# Shaping an antibody against a PC4-like domain

A phenylalanine on a β-strand offers an aromatic foothold on an otherwise largely polar site. It belongs to the target, a transcriptional coactivator p15 (PC4) C-terminal domain-containing protein from Lacipirellulaceae. All structures and binding effects described here came from computation, not experiment.

Target: MSTETTKNRPAAEIRGMNGLKATIWSDSTDTGGVRYSVQIARTYRKDDQFHDTNYFGPSELLQAAHLASRAYDKIVELRAEQRQRDQDFG

Starting antibody Fv: VH: QVQLQQPGAELVMPGASVKLSCKASGYTSTYHSMHWVKQRPGEGLEWIGEIDPYIGVTNDNQKFKGKATLTVDKSSSTAYMQLSSLTSEDSAVYYCARGADTLTNDIAMAYWGQGTSVTVSS VL: DIQMTQSPSSLSASLGGKVTITCKASQDIRNELAWYQHKPGKGPRLLIHYASRLQPGIPSRFSGSGSGRDYSFSISNLEPVDIATYYCLQDFMQATFGAGTKLELK

Backbone model:
């Protein structure tokens, strides 16, 4: 019997440059479906430590927009895969 | 299928410049950065930098600032690296490489060109 | 810049044996570490990404582990085709290769 562990693990991650990343999360709904949400963040270095932020400077905005587009495309794929799994398990 | 085409060899004179090409095919080139990597004879791999082909922004190794300049031509899906003021230290194999699809998780450089051997004549 | 210290620089092992190569980062790289095989005349081959995740098509005798600053790579049941130089790569913010480990068979 195969079990998948989705707790504390994203459904997908898409990396950009210079610390930018889109993280796709999935959650079960009350009706048994899957809801996707996306976090776009930037990692930066301060005092030899790394921190995450949801703030973007002007030079990062176009890449953040591109990451959002890629995340949407990935969600379309994930939804198609879920429909196939639902058909296979009846 | 993903392919990165690089010319096999370049013979160049000291003090000159050379522009190395990496032609991408088999994927949507604007979705992935292109990396460049150097390897001198008998030495290890050394990362030079990467370029985002969508907006042209680079992330450069400071060691190569002033030596290597990364550019991209979106219309031909071709990435370029110009090496300037060539010396014998620049004789090496230069690879281009693309990051893998991160359909589930982030992945390092998974697709590599065959490399261009640059020889700076004495 | 994040530095990577790869050990050992070379090693010799017997067919069927096991080897372990380590990489230590100068700071936490959040598991953004990959392992490559490089043979002369060819481009590097990605074996493992995100510290422990095996690339599709790579035999399960290759493995990786670690977190934070300390990472390990192992090859079990060594075969003649495993003669190569192996590199770790961190790509957390920029990319940095380890110095490499040349593997030879006895």

Antibody residues carry H: (heavy) or L: (light) and are numbered sequentially along each chain; unprefixed residues, such as that phenylalanine, F50, are the target's. Each mutant was built from and compared with the incumbent, the best design so far.

## The target helix and the F50 patch

The first mutant was H:Y54→F/H:I55→T/L:R30→D. H:Y54 had rested on H66 and H:I55 on L62 and Q63, all helical, while L:R30 formed a salt bridge with D52. It ranked lower, with no reliable binding pose. Placing an acid opposite D52 may have contributed.

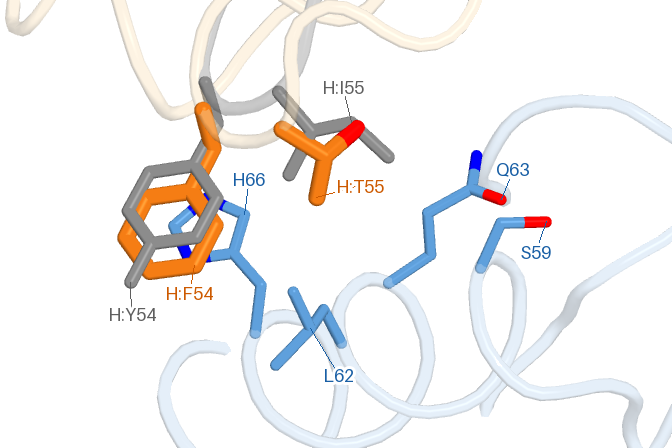
H:I55→T/H:Y54→F beside L62, Q63 and H66, with old side chains gray, new ones orange and target residues blue. Here and below, any dashes link polar atoms that lie close in one sampled model; the text counts only contacts that most of the models share.

H:D52→G/H:N59→L/L:D28→Y replaced residues that touched M17 and hydrogen-bonded to Q63 (H:D52), lay against N18 (H:N59) and grazed F50 (L:D28). The predicted effect was negative. The pose became uncertain, leaving the cause unresolved.

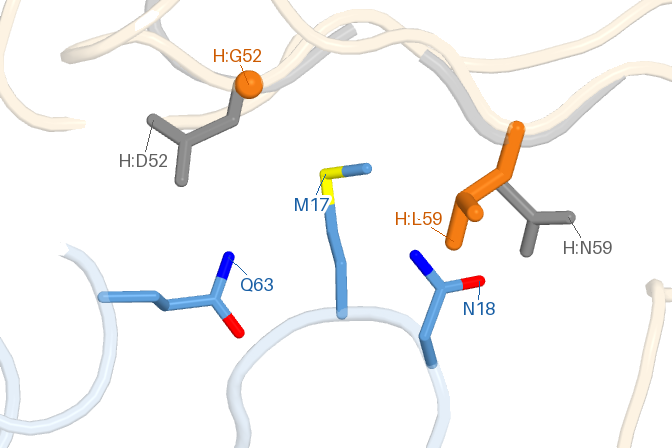
H:N59→L/H:D52→G near M17, N18 and Q63, overlaid on the incumbent's pose.

L:M93→T altered a CDR-L3 methionine nestled against G19, T43 and F50. This single mutation was predicted to be deleterious, and no dependable pose emerged. Threonine was probably too small and polar to cover that patch.

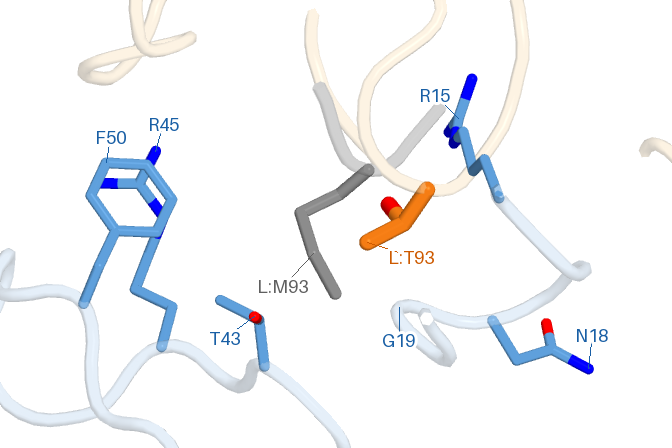
L:M93→T among G19, T43 and F50.

H:Y31→Q/L:M93→Y put an aromatic ring in the same place and removed a CDR-H1 tyrosine that lay on R70, bonded to it through the backbone, and hydrogen-bonded to D73. Predicted affinity was lower. Without a trustworthy pose, neither mutation could be singled out.

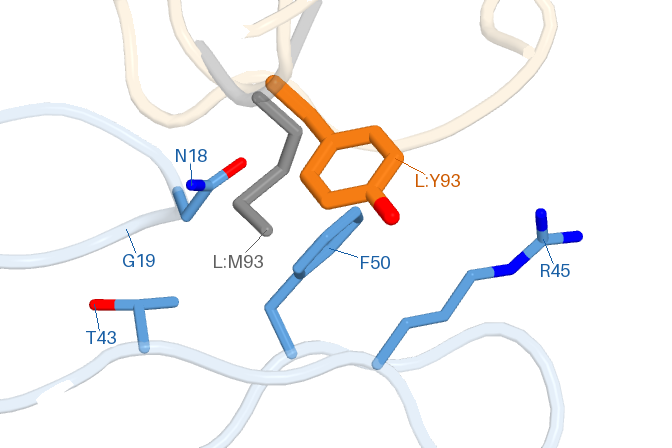
L:M93→Y near G19, T43 and F50.

H:Y31→V/H:L103→D changed that tyrosine along with a CDR-H3 leucine resting on K74. The pair was predicted to destabilize the complex, and its placement was unclear. An acid near lysine might have paired with it, but both mutations sacrificed nonpolar surface.

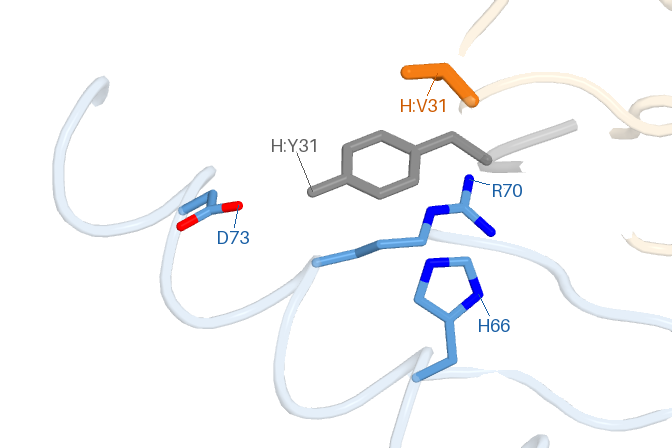
H:Y31→V beside H66, R70 and D73.

H:Y31→R/L:R30→H exchanged the tyrosine at R70 and the arginine paired with D52. This mutant ranked below the incumbent and lacked a settled pose. The new arginine could have repelled R70, while a mostly neutral histidine would poorly replace the salt bridge.

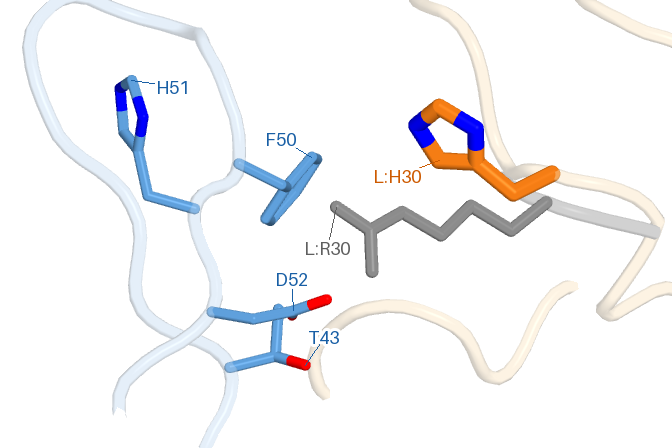
L:R30→H near F50 and D52, overlaid on the incumbent's pose.

## Around M17 and R70

H:Y31→A/H:D52→F/H:T102→I made nonpolar replacements for the tyrosine at R70, the aspartate at M17 and Q63, and a threonine brushing E13, I14 and R70. The predicted effect was negative, with no credible pose. Lost side-chain hydrogen bonds were one possible cause.

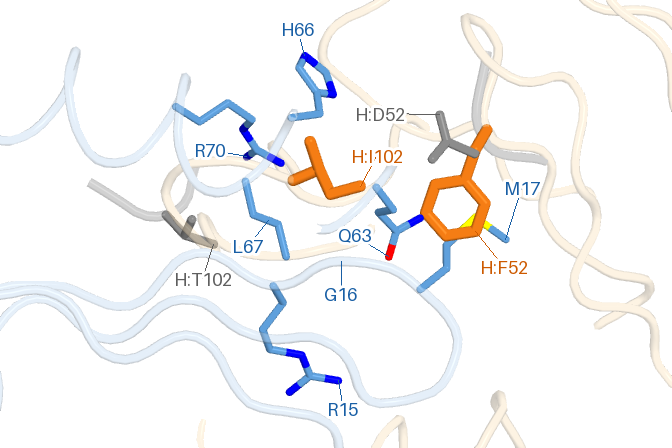
H:T102→I/H:D52→F near M17, Q63 and R70, overlaid on the incumbent's pose.

H:H32→Y/H:V57→W enlarged a histidine with no steady target contact and a CDR-H2 valine touching M17. The combination ranked lower and could not be placed reliably. Tryptophan may have crowded M17.

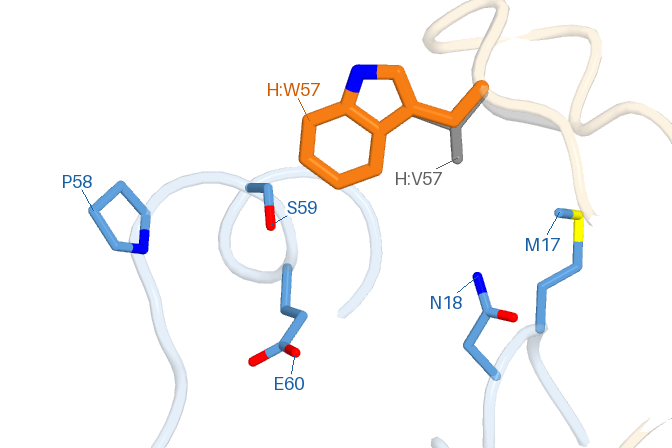
H:V57→W near M17 and N18, overlaid on the incumbent's pose.

H:E50→I/H:D106→Q removed acids that lay against M17 and skimmed R15, respectively. Predicted affinity fell, and the pose was indeterminate. Losing negative charge near R15 plausibly played a part.

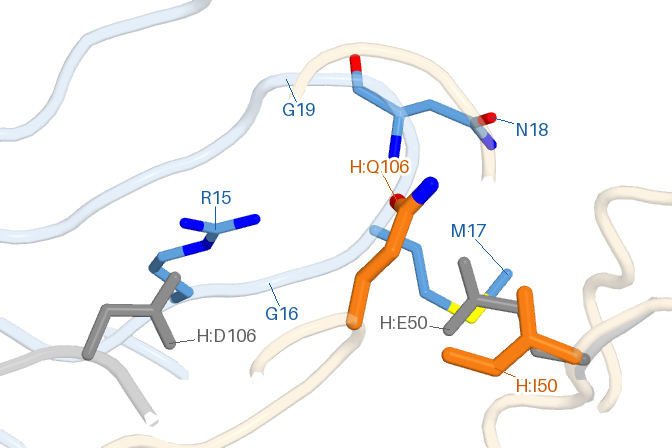
H:D106→Q/H:E50→I near R15 and M17, overlaid on the incumbent's pose.

H:V57→I/H:D101→Y extended the valine at M17 by one carbon and replaced a CDR-H3 aspartate that had no steady partner. The pair was predicted to be beneficial and became the incumbent. H:I57 reached Q63 as well as M17, while H:Y101 lay against K74 and hydrogen-bonded to the R70 backbone. H:L103 left K74 for E13, making a backbone hydrogen bond there. Fuller coverage of the helix probably helped, though the mutations' shares were unknown.

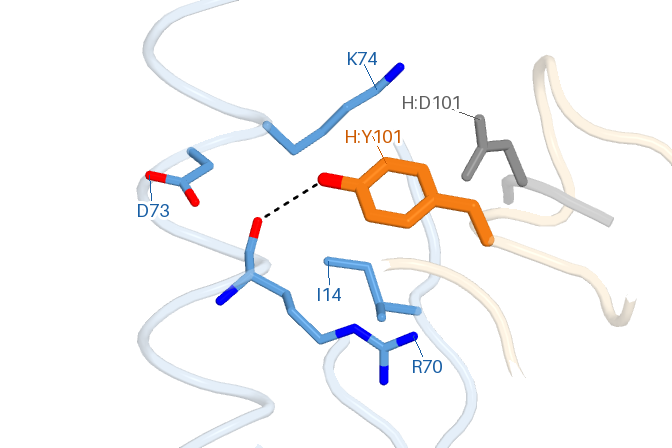
H:D101→Y beside R70, D73 and K74.

## CDR-L3 and the heavy-chain helix contacts

In this new background, H:Y31→D/L:M93→I replaced the tyrosine engaging R70 and D73 and the methionine on G19, T43 and F50. The mutant ranked far lower. No convincing pose remained to explain why.

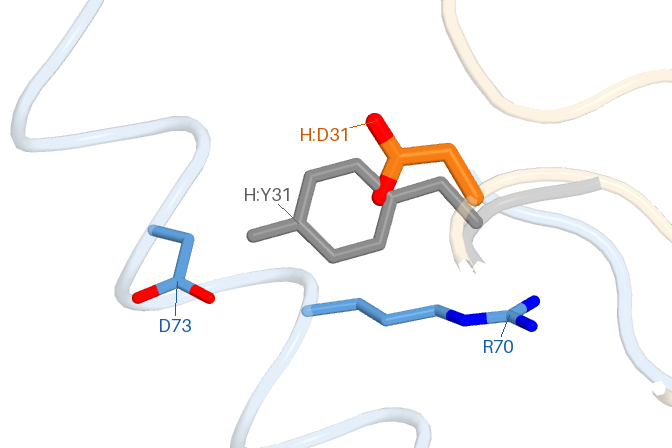
H:Y31→D beside R70 and D73.

H:D52→I/H:Y54→K/L:M93→I combined the same light-chain mutation with changes to residues touching M17 and H66. It was predicted to destabilize the complex strongly, and the pose was again uncertain. Lysine may have been a poor substitute for a ring against H66, with R70 nearby.

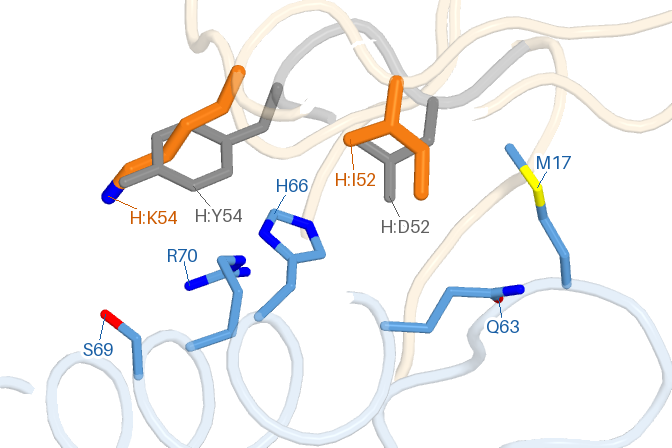
H:D52→I/H:Y54→K near M17, H66 and R70.

H:Y31→D/L:F92→I/L:M93→I revisited the tyrosine at R70 and the methionine at F50, also replacing a phenylalanine that leaned on F50. It ranked higher, and all three mutations were carried forward. H:D31 formed a salt bridge with R70. L:I92 touched T43 and F50, L:I93 spread over N18, T43, Y44 and F50, and L:Q27 gained contact with R45.

Only L:F92→I separated this mutant from the much poorer H:Y31→D/L:M93→I, so it was decisive in that background. Removing the bulky ring perhaps let the neighboring isoleucine settle.

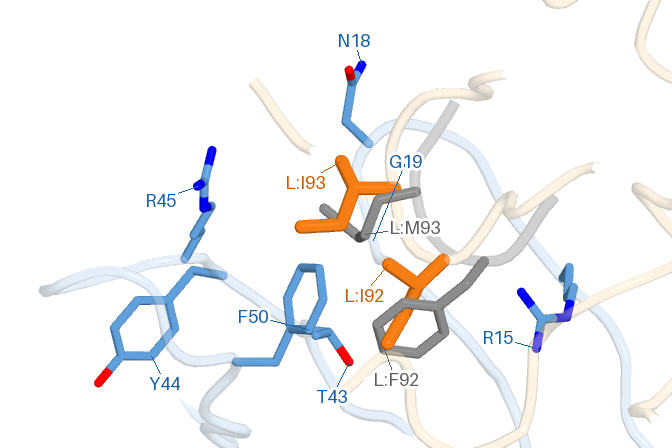
L:M93→I/L:F92→I against N18, T43, Y44 and F50.

## The E13 strand and its surroundings

H:N105→R replaced a CDR-H3 asparagine with no steady target contact. Predicted affinity was much higher, making this the incumbent. The arginine lay along E13 and formed a salt bridge with it. Its neighbor H:D106 gained a backbone-to-backbone hydrogen bond with E13, a hydrogen bond to the R15 backbone and a salt bridge with R70. The new charge pair apparently anchored the loop along the strand.

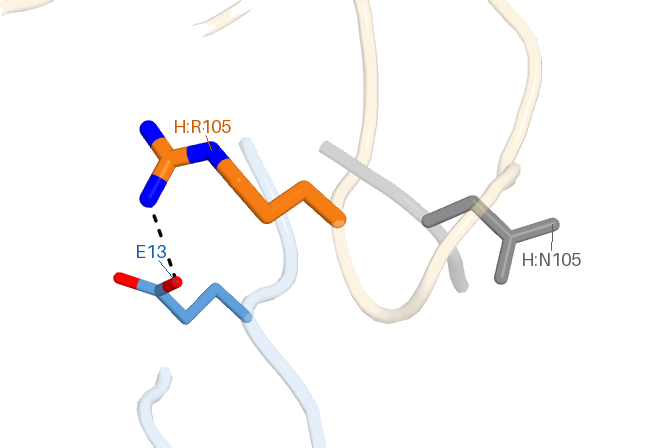
H:N105→R beside E13.

H:N59→D/L:D28→N swapped amide and acid at positions touching N18 and grazing F50. The predicted effect was negative. Both contacts persisted and hydrogen bonds to R70, H66 and R15 appeared elsewhere, but L:D91 stopped packing against R15 and L:I93 against N18. The lost packing may have outweighed the added bonds.

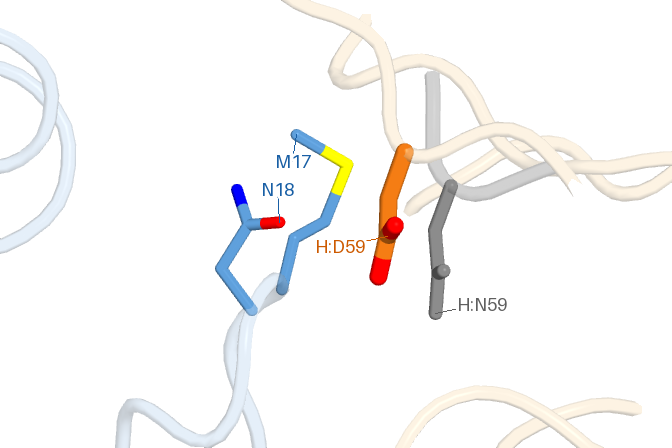
H:N59→D near M17 and N18.

H:D52→Y/H:I55→T/L:D91→A changed residues lying on M17, on L62 and Q63, and on R15, respectively. The set was predicted to be strongly deleterious. H:Y52 added contacts with Q63 and H66, but H:T55 and H:I57 both lost Q63. L:A91 kept only its backbone bond to R15, and H:D106 lost its bond to the R15 backbone. A looser hold on R15 and thinner helix packing were likely costs.

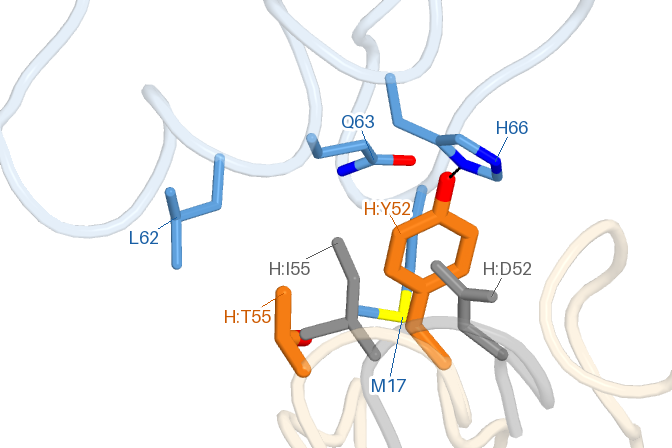
H:D52→Y/H:I55→T beside M17, L62, Q63 and H66.

H:D52→T/H:R105→K altered the aspartate on M17 and the arginine paired with E13. The pair was predicted to be neutral, so the incumbent stayed. Threonine still touched M17 and lysine kept the salt bridge, although L:D91 no longer packed against R15. Either positive side chain seemed able to serve E13.

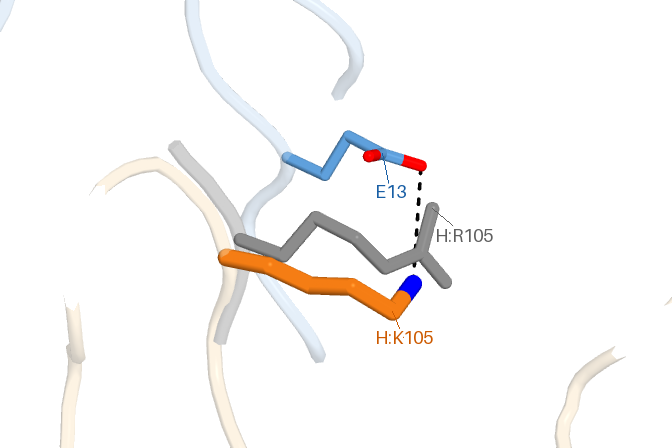
H:R105→K beside E13.

## What the target asks of a binder

The best design carried H:Y31→D/H:V57→I/H:D101→Y/H:N105→R/L:F92→I/L:M93→I. It ranked far above the start, with a confidently modelled interface.

Final sequence: VH: QVQLQQPGAELVMPGASVKLSCKASGYTSTDHSMHWVKQRPGEGLEWIGEIDPYIGITNDNQKFKGKATLTVDKSSSTAYMQLSSLTSEDSAVYYCARGAYTLTRDIAMAYWGQGTSVTVSS VL: DIQMTQSPSSLSASLGGKVTITCKASQDIRNELAWYQHKPGKGPRLLIHYASRLQPGIPSRFSGSGSGRDYSFSISNLEPVDIATYYCLQDIIQATFGAGTKLELK

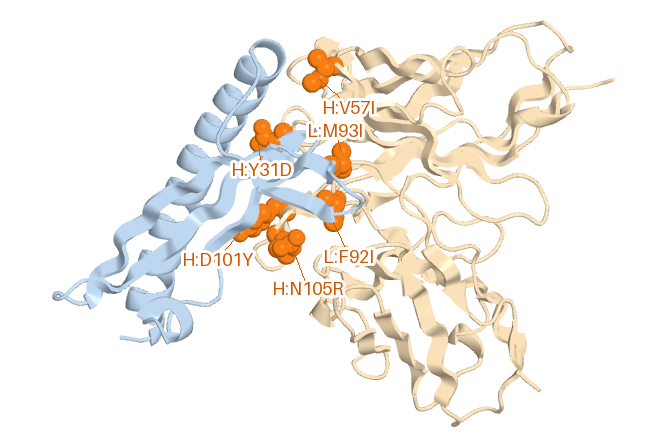
The final complex, target pale blue and antibody pale orange, with side chains that differ from the start as orange spheres.

The predictions favored a long, positive side chain at H:105 facing E13, the clearest gain from a single mutation, with H:T104 and H:D106 pairing their backbones with that strand. Acids suited the target's arginines: H:D106 and H:D31 at R70, and L:D91 against R15. The best design also retained L:R30 opposite D52.

The F50 patch favored aliphatic side chains at L:92 and L:93, chosen together. Around M17, L62 and Q63, the preferred arrangement had isoleucines at H:55 and H:57 and a small polar residue at H:52. Tyrosines at H:54 and H:101 covered H66 and K74.

The predictions argued against threonine at L:93 and, less certainly because other mutations accompanied them, against bulky residues at H:52, tryptophan at H:57, threonine at H:55, and removing charge at L:30, L:91 or H:106.